Designing a minibinder against a bacterial DUF4160 protein

The target was a bacterial DUF4160 domain-containing protein, possibly a single domain of it, and the binder was a helical minibinder of 73 residues.

Target sequence: MKSLKHEEVDTQGGLFEMANLSPKRTGLPFVVWISPKAGARHDVRVKVSKSPKVHPSELIAIAIRPDVHEVGSNKMSAGDLAILKKWIAANYDVIVKYWDGEIECTEDAIAALKPID

Starting binder: NETREQIRLLKELLKKETVTIEDFREAARDMPRWAAFVERQFKAFVRNLGEPESDENFKLFLEIYVIFLKDQL

Here is the predicted structure of the unmutated complex.
């Protein structure tokens, strides 16, 4: 098992990667982003937008533990949040492992995700 | 650190009304590995969302990328 050192957590040698997941891939009626933790000082989050053409201020940050909830001022409708919670529950392990660096390769994380319905 | 430098470079570039890939390459010419990586991320971004590789989408991608980089500080 490789232990994580402080110097090794700096932004993957300066190459930060993220995964954007279309409705086709997730079965959700909106776009989801997942990412590794890298240098973040908060716990695991995902981000959501209604469409790929979104102003950056319209992204909604979502904490997924201890419970799923919006972080910040932007809010989802109750129906959208409920559907997002289903997808997060089905994919909780993959989302957390990608955040924690247990799944390092973005393509492996994407391949492990399951759509709803 | 490298993330802070990347954010600084991108924020300066994003002051322009239109940002092309060529603008980015010039701004990042001293960091060719990172520049190539960012361009690959952009291509994946538009491909995964079914969107064209346009200047508008490139600027949008960089704006979103900066949000995620800032989240990682």

The site centered on the target's G14 to N20 stretch, beside strand residues V31, W33 and K47, a loop from S35 to H42, and a nonpolar patch of V54, P56 and L59. The binder faced it mainly with helices 3 and 4. All structures and binding outcomes here were predictions, with no affinity measurements behind them. Each variant was made from the best design so far, called the template, and compared with it. Mutations always refer to the binder.

1. E2Q, F68V and Q72Y together made the binder less sticky in the prediction. Binder E2 had hydrogen-bonded to the target's G14 backbone, Q72 had rested on target F16, and F68 had lain against target F16, M18, W33, S35 and K47. Valine plausibly left that broad surface underfilled, but the variant had no reliable pose, and no mutation could be singled out. The starting design remained the template.

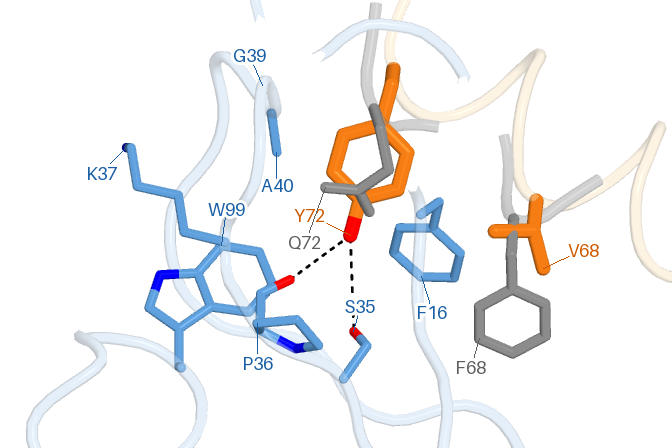
Q72Y and F68V near target F16, S35 and P36, with old side chains in gray, new ones in orange and target residues in blue. Each close-up shows one of several predicted models, with close polar atoms joined by dashes; the text follows the consensus of the predictions, so the two can differ.

2. For Q41M, E63P and Y65E, the computed verdict was much weaker binding. In helix 3, Q41 had touched target E17. In helix 4, E63 had touched target P56, while Y65 had covered target F16 and M18 and hydrogen-bonded to the F16 backbone. Proline disrupts helices, and glutamate suits a greasy surface poorly, so either may have hurt. No dependable pose emerged, and the set was dropped.

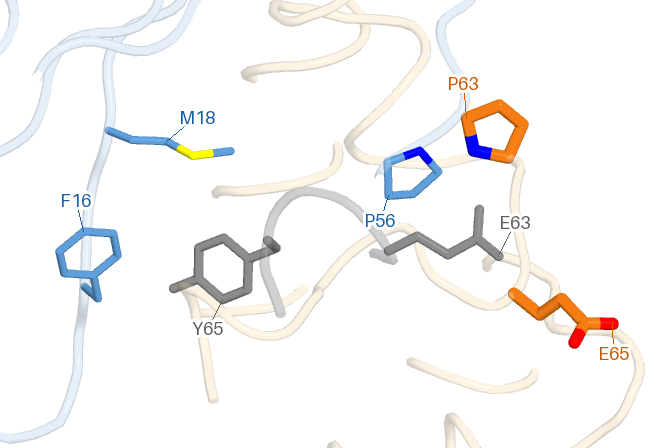
Y65E and E63P, laid onto the template's pose, beside target F16, M18 and P56.

3. In the model, T3I appeared to leave the binder no better or worse at binding. This helix 1 position had made no steady contact, and isoleucine only grazed target G13. The template stood.

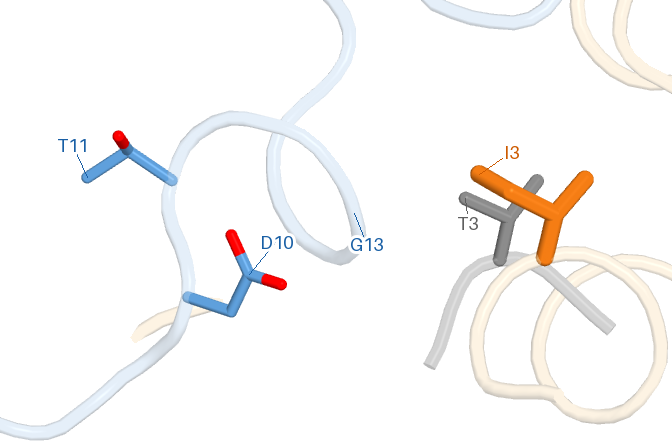
T3I near target D10, T11 and G13.

4. The predicted effect of T3H on binding was neutral. Unlike threonine, histidine hydrogen-bonded to the target's G13 backbone and rested on G14, while binder I64 lost contact with target L59. An added hydrogen bond thus did not guarantee a gain, and T3 stayed.

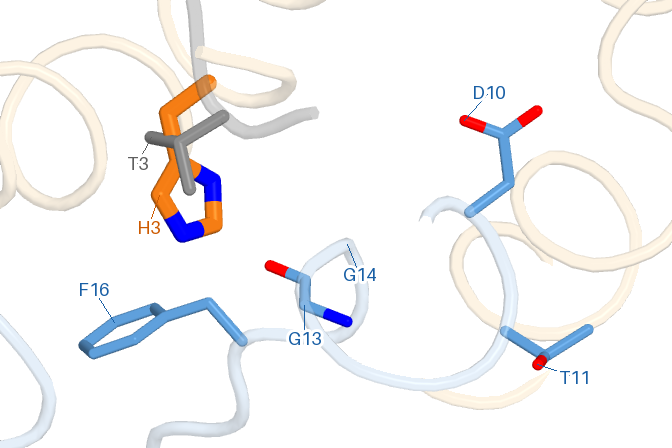
T3H beside target G13, G14 and F16.

5. L60S, L69M and D71E left the modelled binder about as sticky as before. Within helix 4, serine gave up leucine's contact with target P56, and methionine left target F16 to brush G14. Glutamate preserved aspartate's salt bridge to target K47, suggesting that either acid could serve. The mutations were not kept.

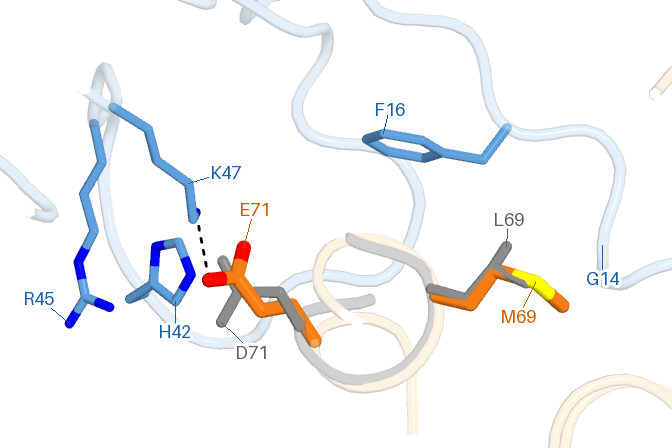
D71E and L69M with target G14, F16 and K47.

6. Q72R and L73I were expected to strengthen binding. At the end of helix 4, glutamine had only touched target F16. Arginine kept that contact, lay along target A38, G39 and A40, and hydrogen-bonded to the backbone of P36, K37 and A38. Its long reach and multiple donors suit a loop with exposed carbonyls. Residue 73 only skimmed target R41 before and after, so R72 was the likelier contributor, though it was not tested alone. This variant became the template.

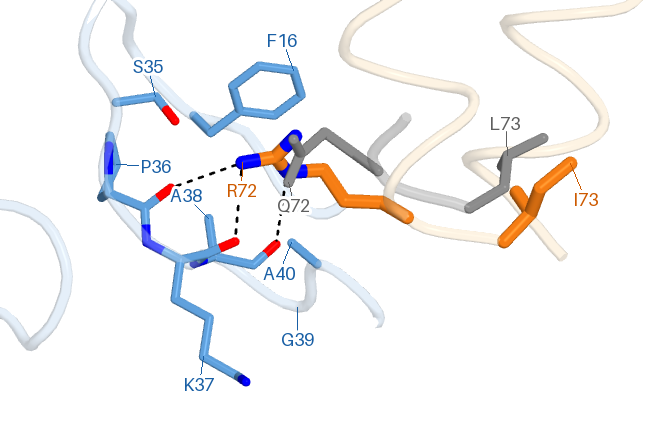
Q72R and L73I beside target F16 and the S35 to A40 loop.

7. With F45L, L49Q and F68I, the modelled binder appeared far worse at binding. In helix 3, F45 had leaned on target W33 and V54, and L49 on target V31. No pose could be trusted afterward. As in variant 1, an aliphatic replacement for F68 accompanied the decline, hinting that the ring mattered, although other mutations clouded both cases. The template was unchanged.

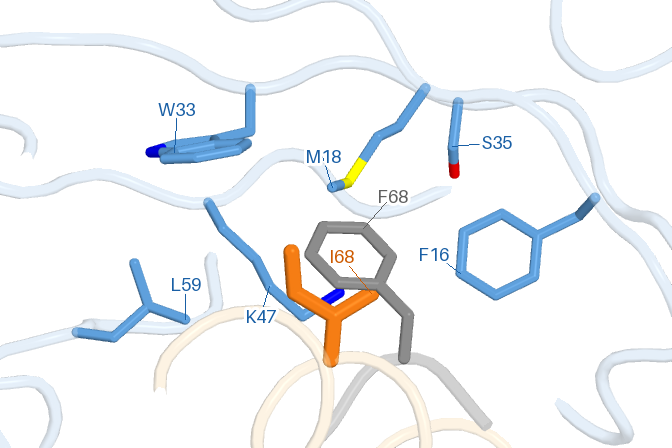
F68I among target F16, M18, W33, S35 and K47.

8. The computed effect of R33S and R72Y was detrimental. R33, in helix 3, had only brushed target Q12 and L15, whereas R72 had engaged the target's P36 to A40 loop. Tyrosine could hardly reproduce arginine's spread of hydrogen bonds, but that explanation remained an inference, since the pose was uncertain. Both arginines stayed.

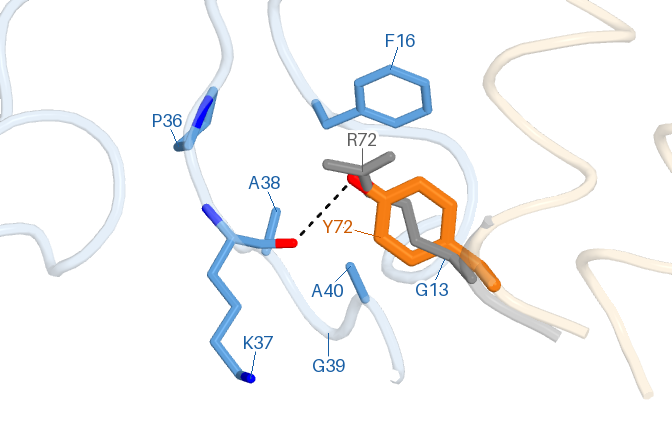
R72Y near target F16 and the P36 to A40 loop.

9. M31R rendered the binder stickier in the prediction. Neither methionine nor arginine at this loop position touched the target steadily, so the contacts did not explain the gain. R31 was carried into the new template.

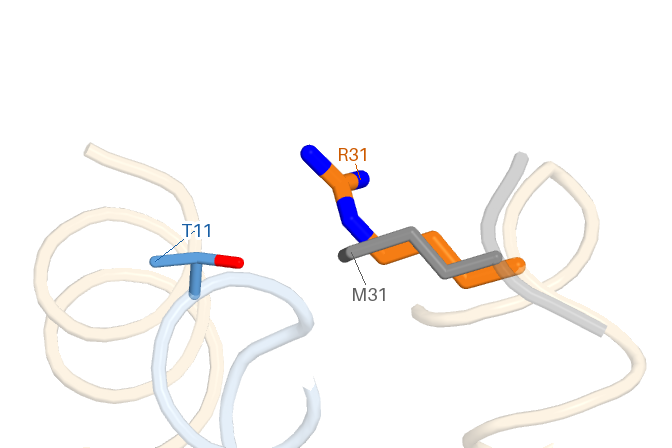
M31R with target T11.

10. F61W and I67V were predicted to weaken binding. Both lay in helix 4. Tryptophan met target M18 as phenylalanine had, while valine kept target P56 and L59 but no longer reached K47. Elsewhere, binder F45 lost its backbone hydrogen bond to target N20. A larger ring and a shorter side chain may together have shifted the fit, and neither was retained.

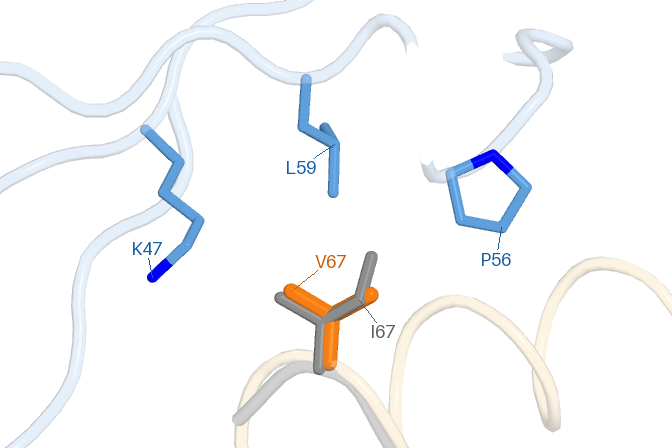
I67V against target K47, P56 and L59.

11. In the model, E26R and R72Q appeared to leave the binder worse at binding. Position 26, in helix 2, made no steady contact either way. Glutamine hydrogen-bonded to the target's G39 and A40 backbone but lost arginine's bonds to P36, K37 and A38, and binder D71 lost its backbone bond to target R41. This again pointed toward arginine at 72, which remained in the template.

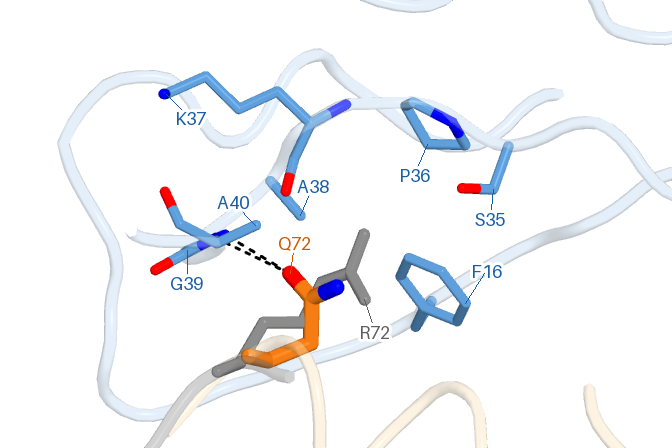
R72Q beside target F16 and the S35 to A40 loop.

12. The predicted effect of I73V was neutral. In this template the terminal residue hydrogen-bonded to target R41 through its own backbone, which valine did equally well. I73 was left in place.

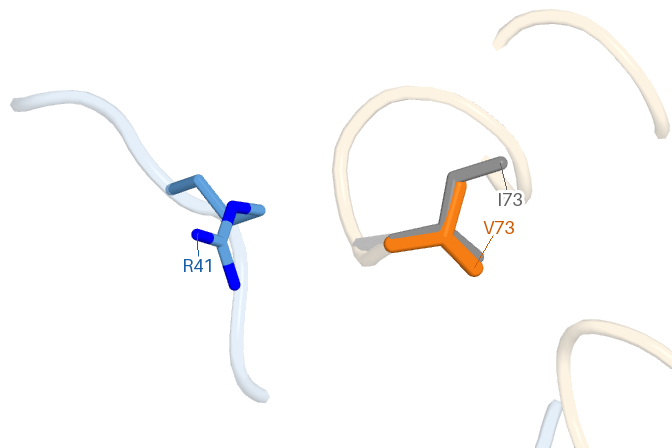
I73V next to target R41.

13. E2R, L49N and L60A made the modelled binder no more or less sticky. Arginine rested on target D10, where glutamate had grazed Q12 and G13. Asparagine traded packing on target V31 for a hydrogen bond to N20, and alanine still touched target P56. These positions seemed tolerant, and the template did not change.

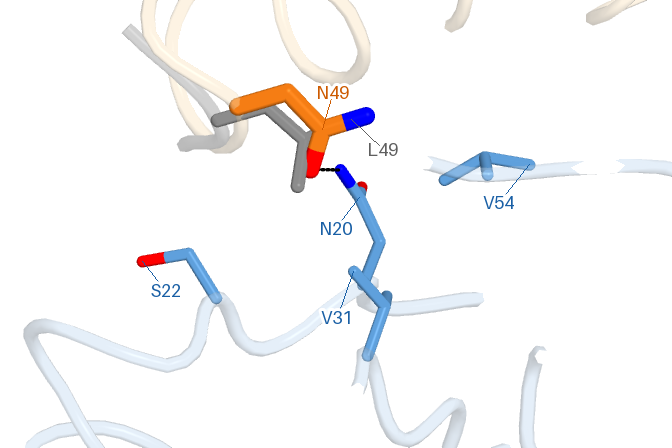
L49N near target N20, S22, V31 and V54.

14. For L9I, F37H and F45Q, the computed verdict was much stronger binding. Position 9, in helix 1, stayed clear of the target. In helix 3, histidine kept phenylalanine's packing on target L15, F16 and E17 and added hydrogen bonds to the L15 and F16 backbone. Glutamine gave up packing on target W33 and V54, kept the backbone bond to N20, and added a bond to the M18 backbone. Binder Q41 also gained bonds to the target's F16 and M18 backbone. This row of polar side chains probably satisfied exposed peptide groups that phenylalanine could only cover. No mutation was isolated, and all three entered the template.

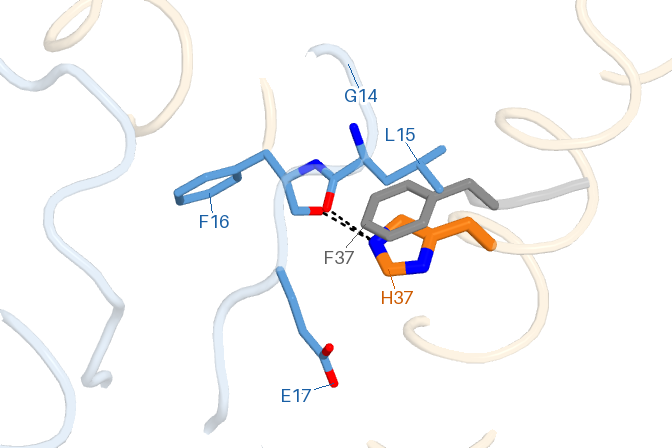
F37H along target G14, L15, F16 and E17.

15. In the model, E63Q appeared to leave binding neither better nor worse. Glutamine lay against target P56 as glutamate had, so the charge seemed dispensable. E63 stayed.

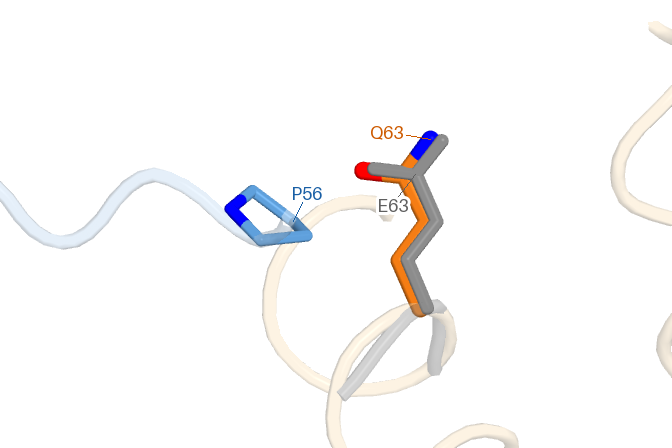
E63Q beside target P56.

16. The predicted effect of E63S was detrimental. Serine still touched target P56, but neighboring binder I64 lost target V54. Since glutamine had been tolerated, serine's short side chain or weaker helix preference was the likelier cause. It was not kept.

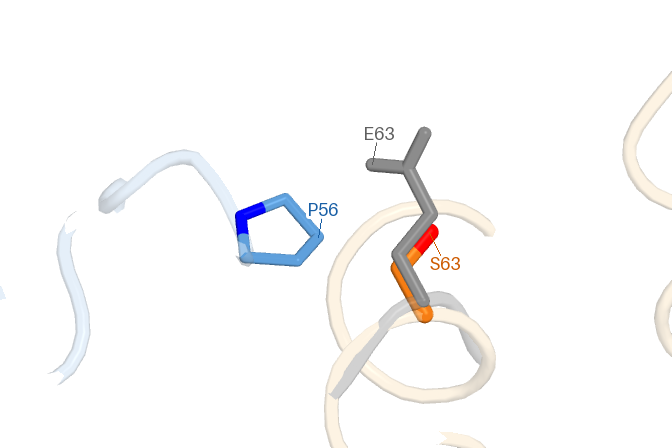
E63S beside target P56.

17. L69W rendered the binder far less sticky in the prediction. Tryptophan packed on target F16 as leucine had, but binder D71 lost its backbone bond to target R41. The slimmer methionine had been tolerated in variant 5, so the bulky ring may have displaced the end of helix 4, although the contacts explained so large a drop only in part. L69 stayed.

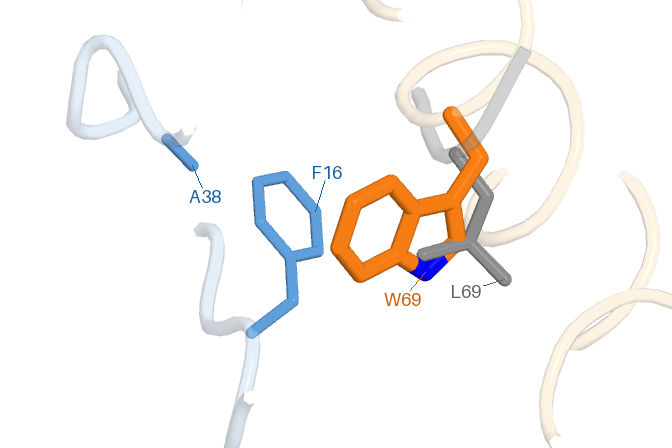
L69W near target F16 and A38.

The best design overall was variant 14, carrying L9I, M31R, F37H, F45Q, Q72R and L73I. Its modelled interface was confident, and its predicted binding was far better than that of the starting design.

Final binder: NETREQIRILKELLKKETVTIEDFREAARDRPRWAAHVERQFKAQVRNLGEPESDENFKLFLEIYVIFLKDRI

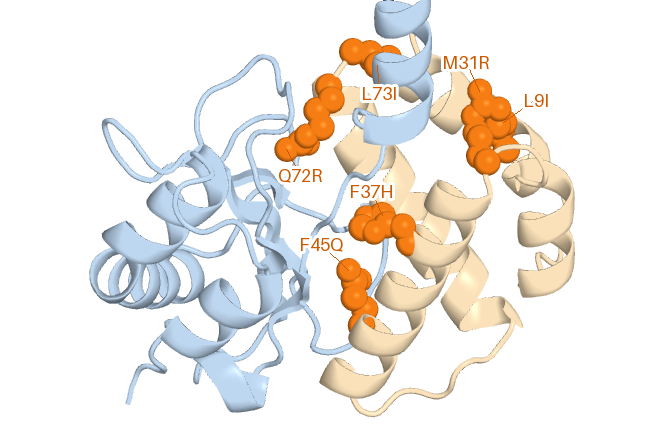
The final complex, with the target in pale blue, the binder in pale orange and side chains that differ from the start as orange spheres.

For this target, the predictions favored hydrogen-bonding side chains on helix 3, with H37, Q41 and Q45 following the target's backbone from L15 to N20. On helix 4 they favored aromatic Y65 and F68 over target F16 and M18, and aliphatic I64 and I67 against target P56 and L59. They also favored a long side chain at 63, an acid at 71 facing target K47, and arginine at 72 reaching the P36 to A40 loop. R31 helped for reasons the contacts did not reveal, while positions 3, 60 and 73 accepted the substitutions tried. The clearest things to avoid were tryptophan at 69 and serine at 63. Evidence from combined mutations also argued against shrinking F68, replacing R72, pairing F61W with I67V, and placing proline at 63 or glutamate at 65.